The target is the Fur-regulated basic protein FbpA from *Cytobacillus horneckiae*, and the sequence shown may be one domain of it. The binder is a 72-residue minibinder.

Target sequence: MLNRSEKRLIIHDLLYLKNLKSRLPYGSKEKIDTLNEEISFIENIIQLHNMTQKEIQGYISFLQSNQNREYYYE

Starting design: MSDKEVERRLALAAAKLRALGEDPESPNKEEQMRHVRESILRQGDYSPAQRATVEARLDELEADFLEALAAQ

The two are predicted to dock like this:
Amino acid sequence: MLNRSEKRLIIHDLLYLKNLKSRLPYGSKEKIDTLNEEISFIENIIQLHNMTQKEIQGYISFLQSNQNREYYYE
Amino acid sequence: MSDKEVERRLALAAAKLRALGEDPESPNKEEQMRHVRESILRQGDYSPAQRATVEARLDELEADFLEALAAQ
């Protein structure tokens, strides 16, 4: 069973990967395929732990409202 | 990469492996374990020292994961 902190890490990673995928330049087919596999793995975790759409949206809204600076290396 | 972010990456790896071990429908869990490792190493901007630390910690997490699988 994932706890709240672990679920937040999982959802944060999902958002990061989707954002990274959206920023890939043309000719990035291999990287896109790899990212799709990683995203699919996370989506399976979400389903396995019965994370509701409302719960997931709550994590997403929280993360998007809190400037993602702490996720970037500085 | 900050050491705080390295710890977050390792906590993420641990969470992914625990979820994988609990998935009754996941085939090839050892292969998926290796994919988690590759993802963690690929997506981090580690110094050489940080990378060595992350690799050592991943070895520990994977050993625990494999032990848990063998006990099933």

Every structure here is modelled, and every effect on binding is a computed prediction, not a measurement. Whether any of these designs really binds is unknown.

The target's site is largely helical. Its hydrophobic side chains, among them Leu9, Ile10, Phe41, Ile42 and Ile45, lie among acidic ones: Glu6, Asp13, Glu38 and Glu70. In the starting design, the binder's helix 1 does most of the work. Leu12 packs against the target's Leu9, Ile10 and Asp13, Ala15 sits against Glu6, and Arg8, Arg9, Lys16 and Arg18 form salt bridges with acidic residues. In helix 2, Ser39 and Arg42 both engage the target's Glu38.

Each mutant below is compared with the best design so far. If it is predicted to do better, it takes that place and all its substitutions are carried forward; otherwise all are dropped.

### Mutant 1: positions 9, 15 and 19

Three helix 1 substitutions are made together: arginine 9 to asparagine, alanine 15 to tyrosine and alanine 19 to serine. The mutant is predicted to destabilize the complex severely. Arg9 had a salt bridge with the target's Asp13, while Ala15 and Ala19 packed on Glu6 and Ile45. The model finds no reliable placement for the mutant, so its new contacts cannot be read. Asparagine's lack of charge probably costs the salt bridge.

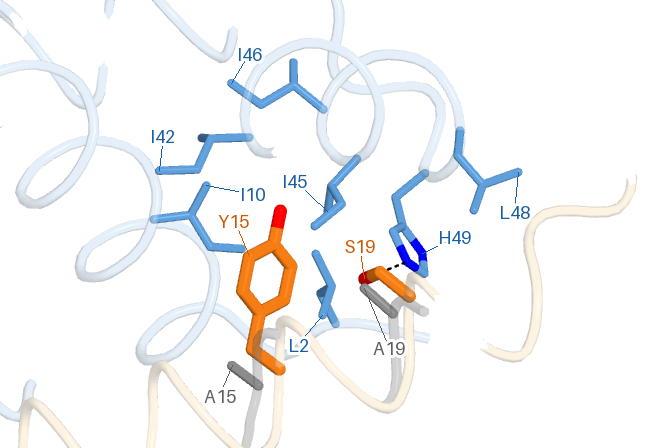
Alanine 15 to tyrosine and alanine 19 to serine near the target's Ile10, Ile45 and His49, with old side chains gray, new ones orange and target residues blue. Dashes in these pictures mark polar contacts in a single prediction; the description keeps to bonds found in a majority of the models.

### Mutant 2: positions 1, 12 and 15

The substitutions are methionine 1 to alanine, leucine 12 to arginine and alanine 15 to serine. Predicted affinity falls sharply. Met1 had no steady contact to lose, but Leu12 packed on the target's Leu9, Ile10 and Asp13, and Ala15 on Glu6. Again no dependable pose emerges. A charged arginine is likely a poor replacement for leucine beside Leu9 and Ile10, though the substitutions are not separated.

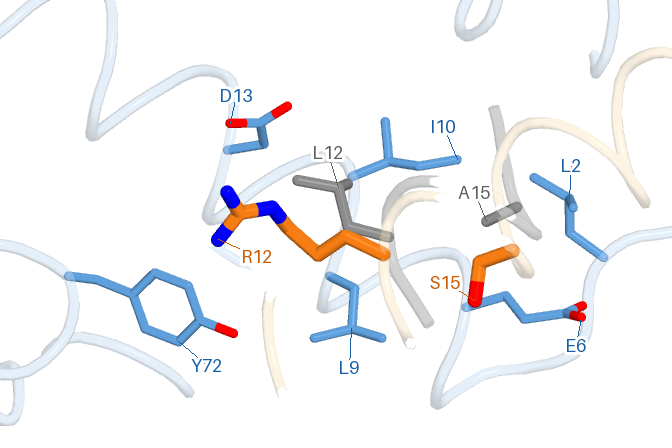
Leucine 12 to arginine and alanine 15 to serine near the target's Glu6, Leu9, Ile10 and Asp13.

### Mutant 3: positions 5, 8 and 43

Here glutamate 5 becomes leucine, arginine 8 becomes lysine and glutamine 43, in helix 2, becomes methionine. The mutant is less likely to bind, by the model, and the drop is plain rather than extreme. Leu5 gains packing on the target's Tyr72, and Arg18 newly packs on Glu6. Arg8, however, had a salt bridge with Glu70 and a hydrogen bond to its backbone; Lys8 packs on Tyr71 instead. Position 43 makes only slight contact either way. Losing the polar contacts with Glu70 may outweigh the added packing.

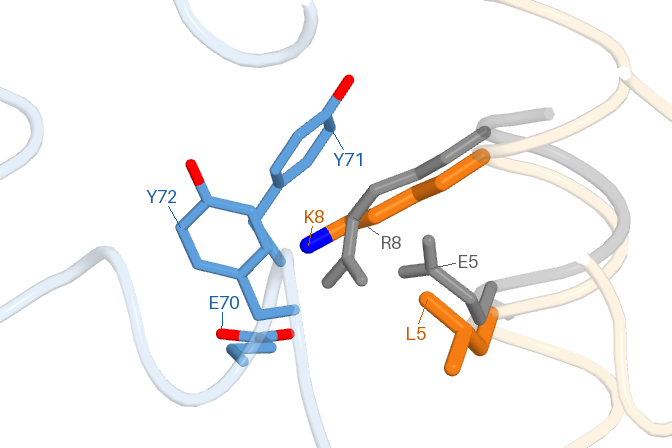
Glutamate 5 to leucine and arginine 8 to lysine near the target's Glu70, Tyr71 and Tyr72.

### Mutant 4: positions 15, 23 and 43

This mutant combines alanine 15 to glutamate, aspartate 23 to methionine in the loop after helix 1, and glutamine 43 to lysine. It is predicted to weaken binding greatly. Before, Ala15 packed on the target's Glu6, and Asp23 hydrogen-bonded to Asn44 and packed on Leu48. The mutant's pose is too uncertain to show what replaces them. One likely problem is charge: Glu15 would bring a second negative group towards Glu6.

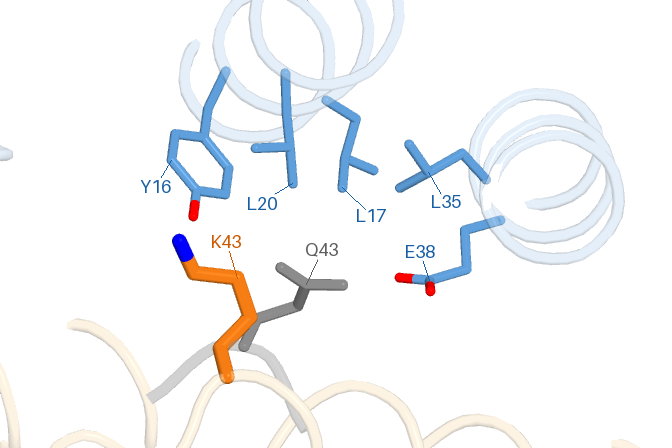
Glutamine 43 to lysine, with the mutant laid onto the earlier design's pose, near the target's Tyr16, Leu17 and Glu38.

### Mutant 5: positions 20, 22, 35 and 43

Four substitutions enter: leucine 20 to isoleucine, glutamate 22 to proline, histidine 35 to tyrosine and glutamine 43 to arginine. Predicted binding is improved, and this mutant becomes the best design so far. Ile20 still packs on the target's Phe41. Pro22 gives up a hydrogen bond to the backbone of Met1, and Asp23 loses its bond to Asn44. In helix 2, Tyr35 now packs on Glu38 and Phe41 and hydrogen-bonds to the backbone of Glu38, while Arg43 forms salt bridges with Asp13 and Glu38. Ala19 also gains a backbone hydrogen bond to His49. The new aromatic and charged contacts plausibly outweigh the losses, but no single substitution can take the credit.

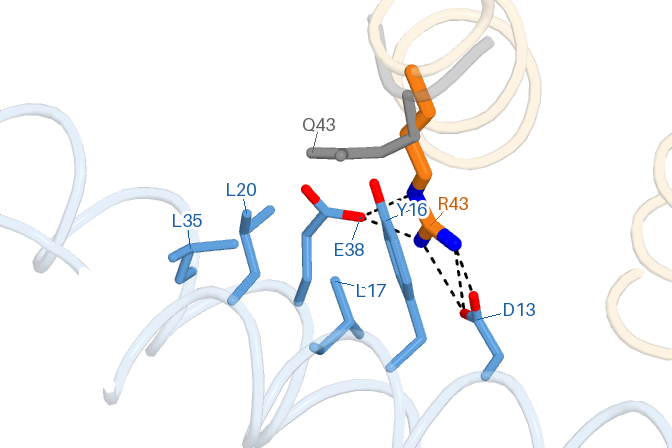
Glutamine 43 to arginine near the target's Asp13, Leu17 and Glu38.

### Mutant 6: positions 16, 39 and 66

Lysine 16 becomes leucine, serine 39 becomes threonine and leucine 66, in helix 3, becomes histidine. Predicted affinity falls a long way. Lys16 had a salt bridge with the target's Asp13 and packed on Phe41 and Ile42; Leu16 packs on Ile10 alone. Thr39 loses the hydrogen bond Ser39 made to Glu38. Position 66 touches nothing steadily in either design. Uncharged leucine cannot answer Asp13, which probably contributes.

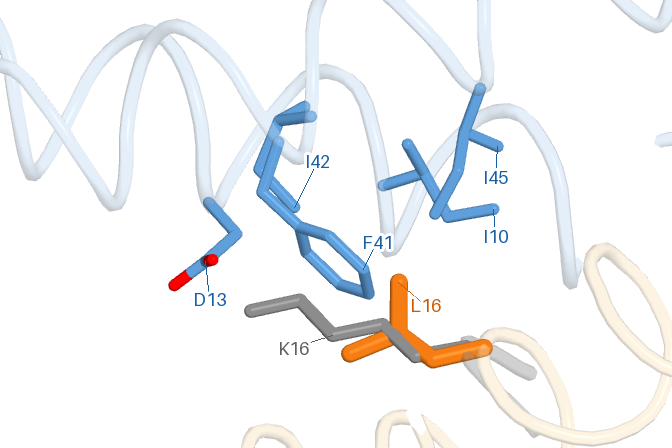
Lysine 16 to leucine near the target's Ile10, Asp13, Phe41 and Ile42.

### Mutant 7: positions 4, 5 and 45

The substitutions are lysine 4 to arginine, glutamate 5 to alanine and, in a loop, aspartate 45 to arginine. The mutant is predicted to stabilize the complex further, so it becomes the best design so far. Ala5 packs on the target's Glu74, Arg4 just reaches Tyr71, and Arg45 has no steady contact. Nearby, Ser2 gains a hydrogen bond to Glu74 and Arg8 packs on Tyr71. Removing the negative charge of Glu5 may ease the approach to this acidic end of the target, though the three changes are not tested apart.

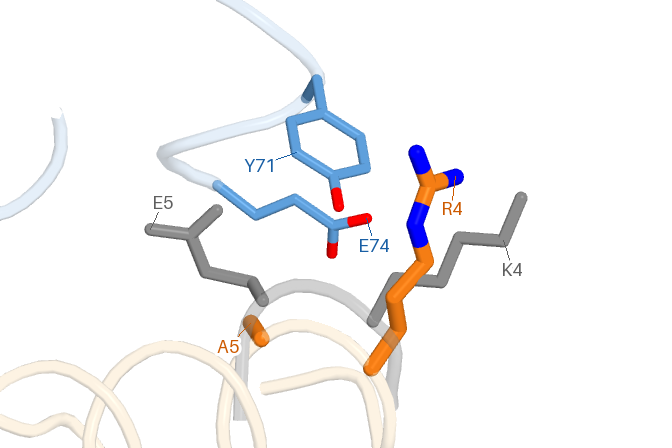
Lysine 4 to arginine and glutamate 5 to alanine near the target's Tyr71 and Glu74.

### Mutant 8: positions 8, 9, 15 and 35

Arginine 8 changes to tyrosine, arginine 9 to asparagine, alanine 15 to glutamate and tyrosine 35 to serine. Predicted binding is much reduced. In the best design so far, Arg8 has a salt bridge with the target's Glu74 and contacts Tyr71 and Tyr72, including their backbones. Ala15 packs on Glu6 and Ile10, and Tyr35 on Glu38 and Phe41; Arg9 contributes little. The mutant yields no trustworthy pose. Two lost positive charges and one added negative charge suit an acidic site poorly.

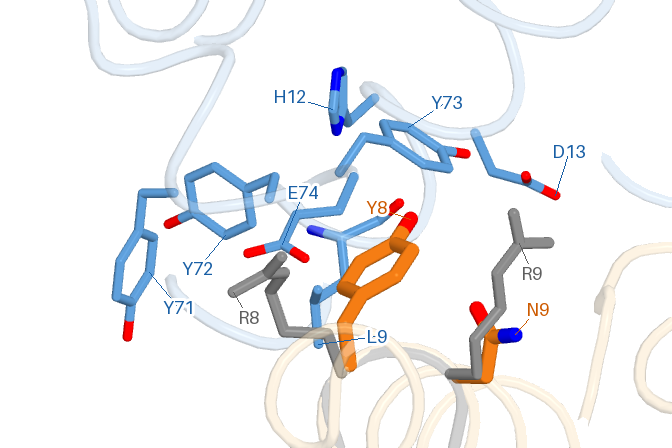
Arginine 8 to tyrosine and arginine 9 to asparagine, with the mutant laid onto the earlier design's pose, near the target's Asp13, Tyr71, Tyr72 and Glu74.

### Mutant 9: positions 16, 31 and 39

Lysine 16 to leucine and serine 39 to threonine are made with glutamate 31 to glycine in helix 2. The complex is predicted to be far less stable. Leu16 packs on the target's Ile10 but loses Lys16's salt bridge with Asp13 and packing on Ile42. Thr39 has no steady contact, whereas Ser39 hydrogen-bonds to Glu38. Ser2 also loses its bond to Glu74. Residue 31 never touches the target, though glycine may loosen its helix.

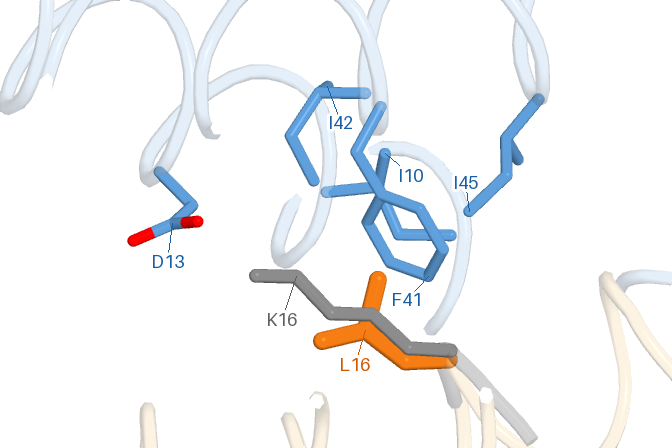
Lysine 16 to leucine near the target's Ile10, Asp13 and Ile42.

### Mutant 10: positions 16, 23 and 26

Lysine 16 to leucine is combined with two loop substitutions, aspartate 23 to methionine and serine 26 to threonine. The model expects weaker binding, by a plain margin. Leu16 packs on the target's Ile10 and Ile42 but has no partner in Asp13. Met23 keeps the packing on Leu48, and position 26 stays out of contact. Elsewhere, Ala19 loses Ile45 and Arg43 its salt bridge with Glu38. Lost charge pairing likely matters more than the extra hydrophobic contact.

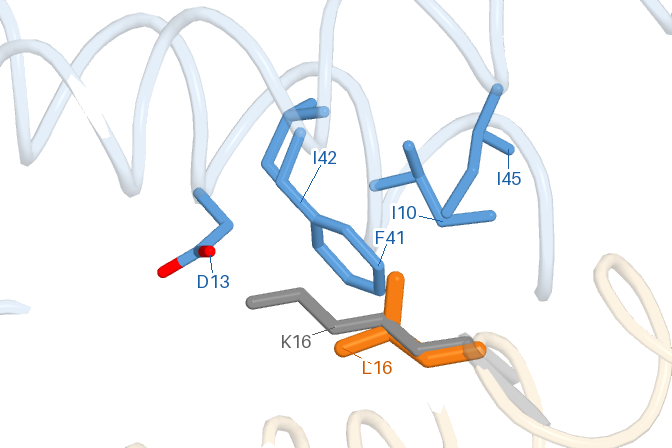
Lysine 16 to leucine near the target's Ile10, Asp13, Ile42 and Ile45.

### Mutant 11: positions 2, 23, 42 and 43

The four substitutions are serine 2 to alanine, aspartate 23 to asparagine, arginine 42 to lysine and arginine 43 to lysine. Predicted affinity drops heavily. Ala2 cannot make Ser2's hydrogen bond to the target's Glu74. Lys42 loses both the salt bridge with Glu38 and the packing on Thr34, whereas Lys43 keeps its salt bridges with Asp13 and Glu38 but not the packing on Leu17. Asn23 still packs on Leu48. New salt bridges from Arg9 to Glu74 and Lys16 to Glu38 leave the size of the drop only partly explained.

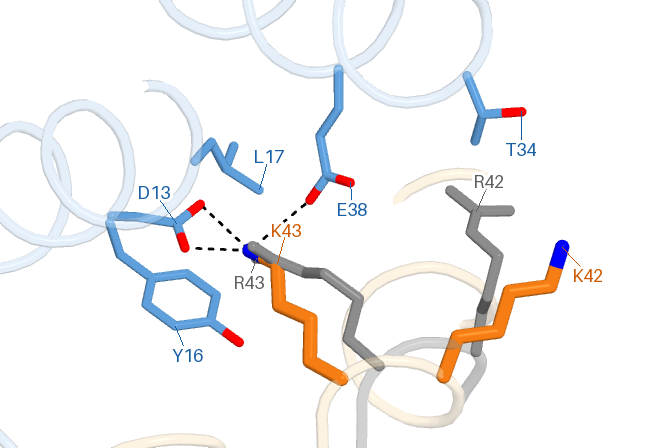
Arginine 42 to lysine and arginine 43 to lysine near the target's Asp13, Leu17, Thr34 and Glu38.

### Mutant 12: positions 8, 22, 39 and 43

Arginine 8 becomes isoleucine, proline 22 lysine, serine 39 aspartate and arginine 43 leucine. The mutant is much less likely to bind, by the model. The binder also sits differently on the target, so contacts cannot be matched one to one. Ile8 packs on Ile45, and Lys22 pairs with Glu38. Asp39 pairs with Arg69 and hydrogen-bonds to Tyr73, while Leu43 packs on Leu9 and its neighbors. These contacts look reasonable by themselves and do not explain the drop; losing two arginines may be part of it.

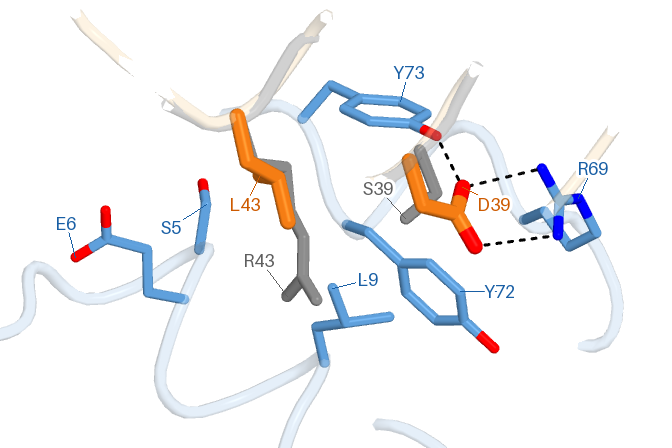
Serine 39 to aspartate and arginine 43 to leucine, with the old binder laid onto the new pose, near the target's Glu6, Leu9, Arg69 and Tyr73.

### Mutant 13: positions 2, 19 and 20

Serine 2 to aspartate joins two helix 1 substitutions, alanine 19 to valine and isoleucine 20 to phenylalanine. It is predicted to weaken binding strongly. Ser2 hydrogen-bonded to the target's Glu74; Ala19 packed on Leu2 and Ile45 and made a backbone hydrogen bond to His49; Ile20 packed on Ile45. No clear pose replaces this arrangement. The larger side chains at 19 and 20 may crowd a close contact.

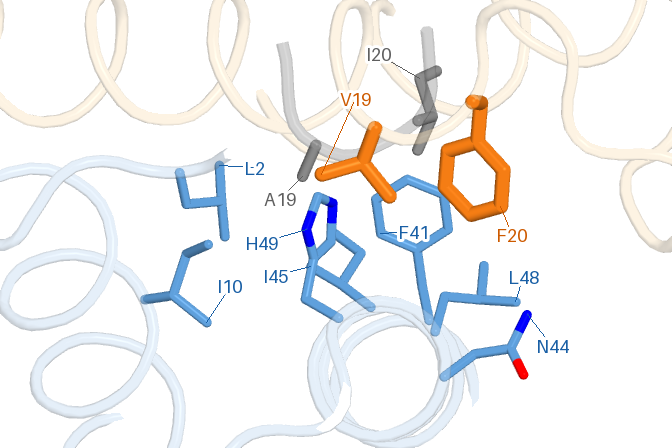
Alanine 19 to valine and isoleucine 20 to phenylalanine near the target's Leu2, Ile45 and His49.

### Mutant 14: positions 8, 12, 15 and 39

Arginine 8 turns to proline, leucine 12 to methionine, alanine 15 to leucine and serine 39 to glutamine. The predicted loss of affinity is large. Pro8 keeps only packing on the target's Tyr72, without the salt bridge to Glu74. Met12 and Leu15 still pack well, on Leu9 among others, and Gln39 packs on Glu38 without the hydrogen bond. Ser2 and Ala5 both lose Glu74. Proline is a poor fit within a helix, which may disturb this end of the binder.

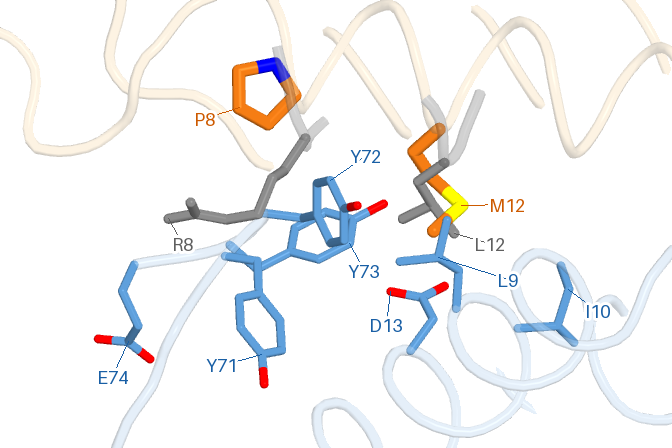
Arginine 8 to proline and leucine 12 to methionine near the target's Leu9, Asp13, Tyr72 and Glu74.

### Mutant 15: positions 5, 16, 23 and 30

Alanine 5 to serine, lysine 16 to leucine, aspartate 23 to methionine and glutamate 30 to leucine are made together. Predicted binding is plainly reduced. Ser5 only grazes the target's Glu74. Leu16 packs on Ile10 and Ile42 but leaves Asp13 unpaired, Met23 still packs on Leu48, and Ala19 loses Ile45. Residue 30 has no steady contact. As before, leucine's missing charge at position 16 is a likely contributor.

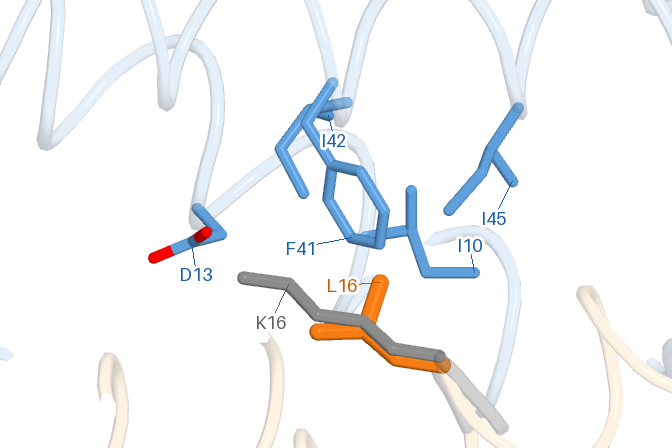
Lysine 16 to leucine near the target's Ile10, Asp13, Phe41 and Ile42.

### Mutant 16: positions 16, 22, 43 and 64

Lysine 16 to alanine, proline 22 to glutamate and arginine 43 to asparagine come with aspartate 64 to glutamate in helix 3. The complex is predicted to be strongly destabilized. Lys16 and Arg43 both paired with the target's Asp13, and Arg43 also with Glu38. Pro22 and Asp64 contributed little or nothing. The new pose is unresolved, but neither alanine nor asparagine carries the charge those salt bridges need.

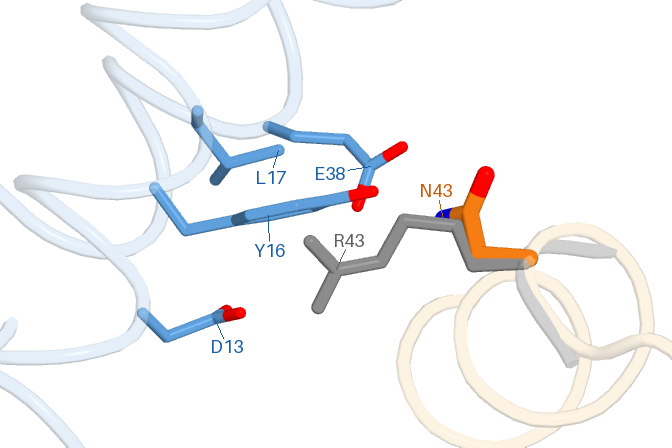
Arginine 43 to asparagine, with the mutant laid onto the earlier design's pose, near the target's Asp13, Leu17 and Glu38.

### Mutant 17: positions 8, 12, 35 and 42

Arginine 8 and leucine 12 both become proline, tyrosine 35 becomes phenylalanine and arginine 42 becomes tyrosine. Predicted affinity collapses. These positions had supplied contacts to the target's Tyr71, Tyr72 and Glu74, to Leu9 and Ile10, and to Glu38 and Phe41. No usable pose is found. Two prolines within helix 1 probably disrupt it, so the milder tyrosine-to-phenylalanine change cannot be judged here.

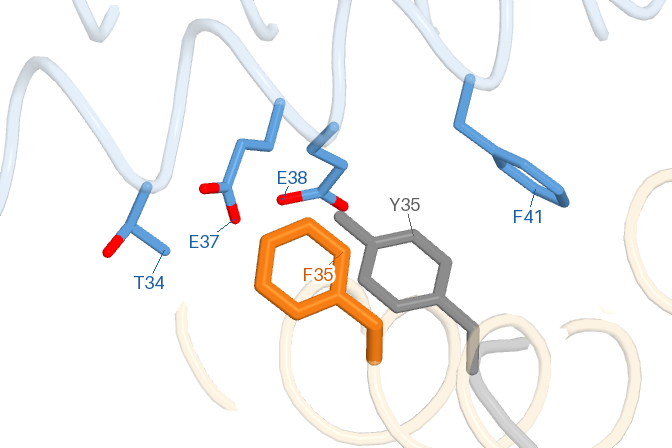
Tyrosine 35 to phenylalanine near the target's Thr34, Glu38 and Phe41.

### Mutant 18: positions 16, 18 and 43

Three basic residues are replaced: lysine 16 by valine, arginine 18 by glutamine and arginine 43 by alanine. The mutant is predicted to bind far more weakly. Lys16 paired with the target's Asp13, Arg18 with Glu6 as well as the backbone of Met1, and Arg43 with Asp13 and Glu38. The model offers no firm pose. Removing three positive charges opposite acidic residues is a likely cause.

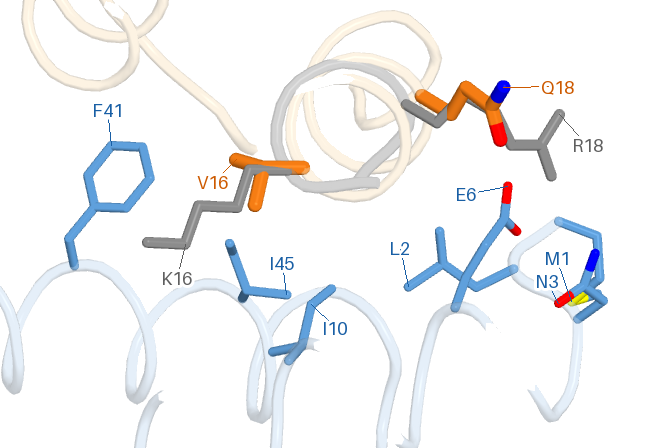
Lysine 16 to valine and arginine 18 to glutamine, with the mutant laid onto the earlier design's pose, near the target's Met1, Glu6 and Ile10.

### Mutant 19: positions 4, 12 and 39

Arginine 4 changes to isoleucine, leucine 12 to tyrosine and serine 39 to glycine. Predicted binding is greatly reduced. Arg4 only brushed the target's Tyr71, but Leu12 packed on Leu9, Ile10 and Asp13, and Ser39 hydrogen-bonded to Glu38. The mutant's placement is unclear. Glycine has no side chain to make that hydrogen bond, and the bulkier tyrosine may not fit leucine's place.

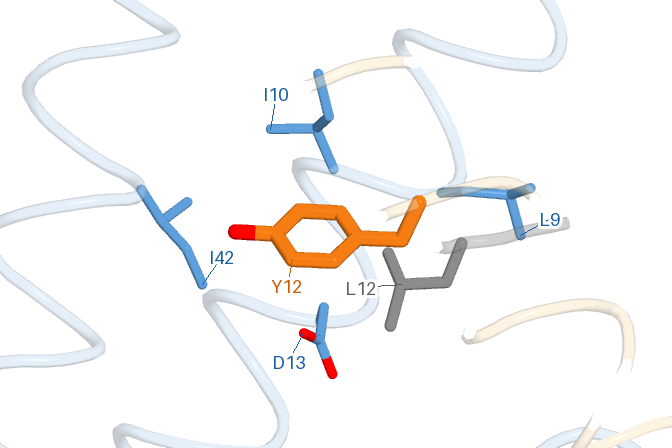
Leucine 12 to tyrosine near the target's Leu9, Ile10, Asp13 and Ile42.

### The best design overall

The best design overall is mutant 7, which carries its own three substitutions and the four from mutant 5. It is predicted to bind better than the starting design.

Final design: MSDRAVERRLALAAAKLRAIGPDPESPNKEEQMRYVRESILRRGRYSPAQRATVEARLDELEADFLEALAAQ

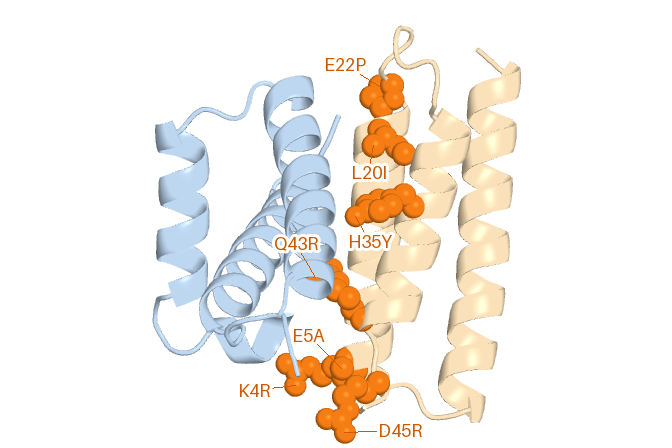
The whole final complex, with the target pale blue, the binder pale orange and the side chains that differ from the start shown as orange spheres.

### What this target wants from a binder

The predictions favor a binder that sets basic side chains against the target's acidic residues and small or aliphatic ones against its hydrophobic patch.

In helix 1, they favor arginine at 8 for Glu74 and the neighboring tyrosines, lysine at 16 for Asp13, and arginine at 18 for Glu6. Every replacement tried at these positions belongs to a mutant predicted to do worse, including leucine at 16, which gains hydrophobic contact but loses the charge. Leucine at 12 suits Leu9 and Ile10; arginine, methionine, proline and tyrosine all appear in poorer mutants. Alanine at 15 and 19 is the safest choice. Even serine fares badly in company at both, so size alone may not be the reason.

In helix 2, tyrosine at 35 reaches Glu38 and Phe41, serine at 39 hydrogen-bonds to Glu38, and arginines at 42 and 43 add salt bridges. Lysine at 43 can keep those pairings, but its only test came with three other changes.

What to avoid, then, is losing positive charge opposite Asp13, Glu38 and Glu74, adding negative charge near Glu6, and placing proline within helix 1. Because substitutions were always made in groups, these are leanings for whole combinations, not proven effects of single residues.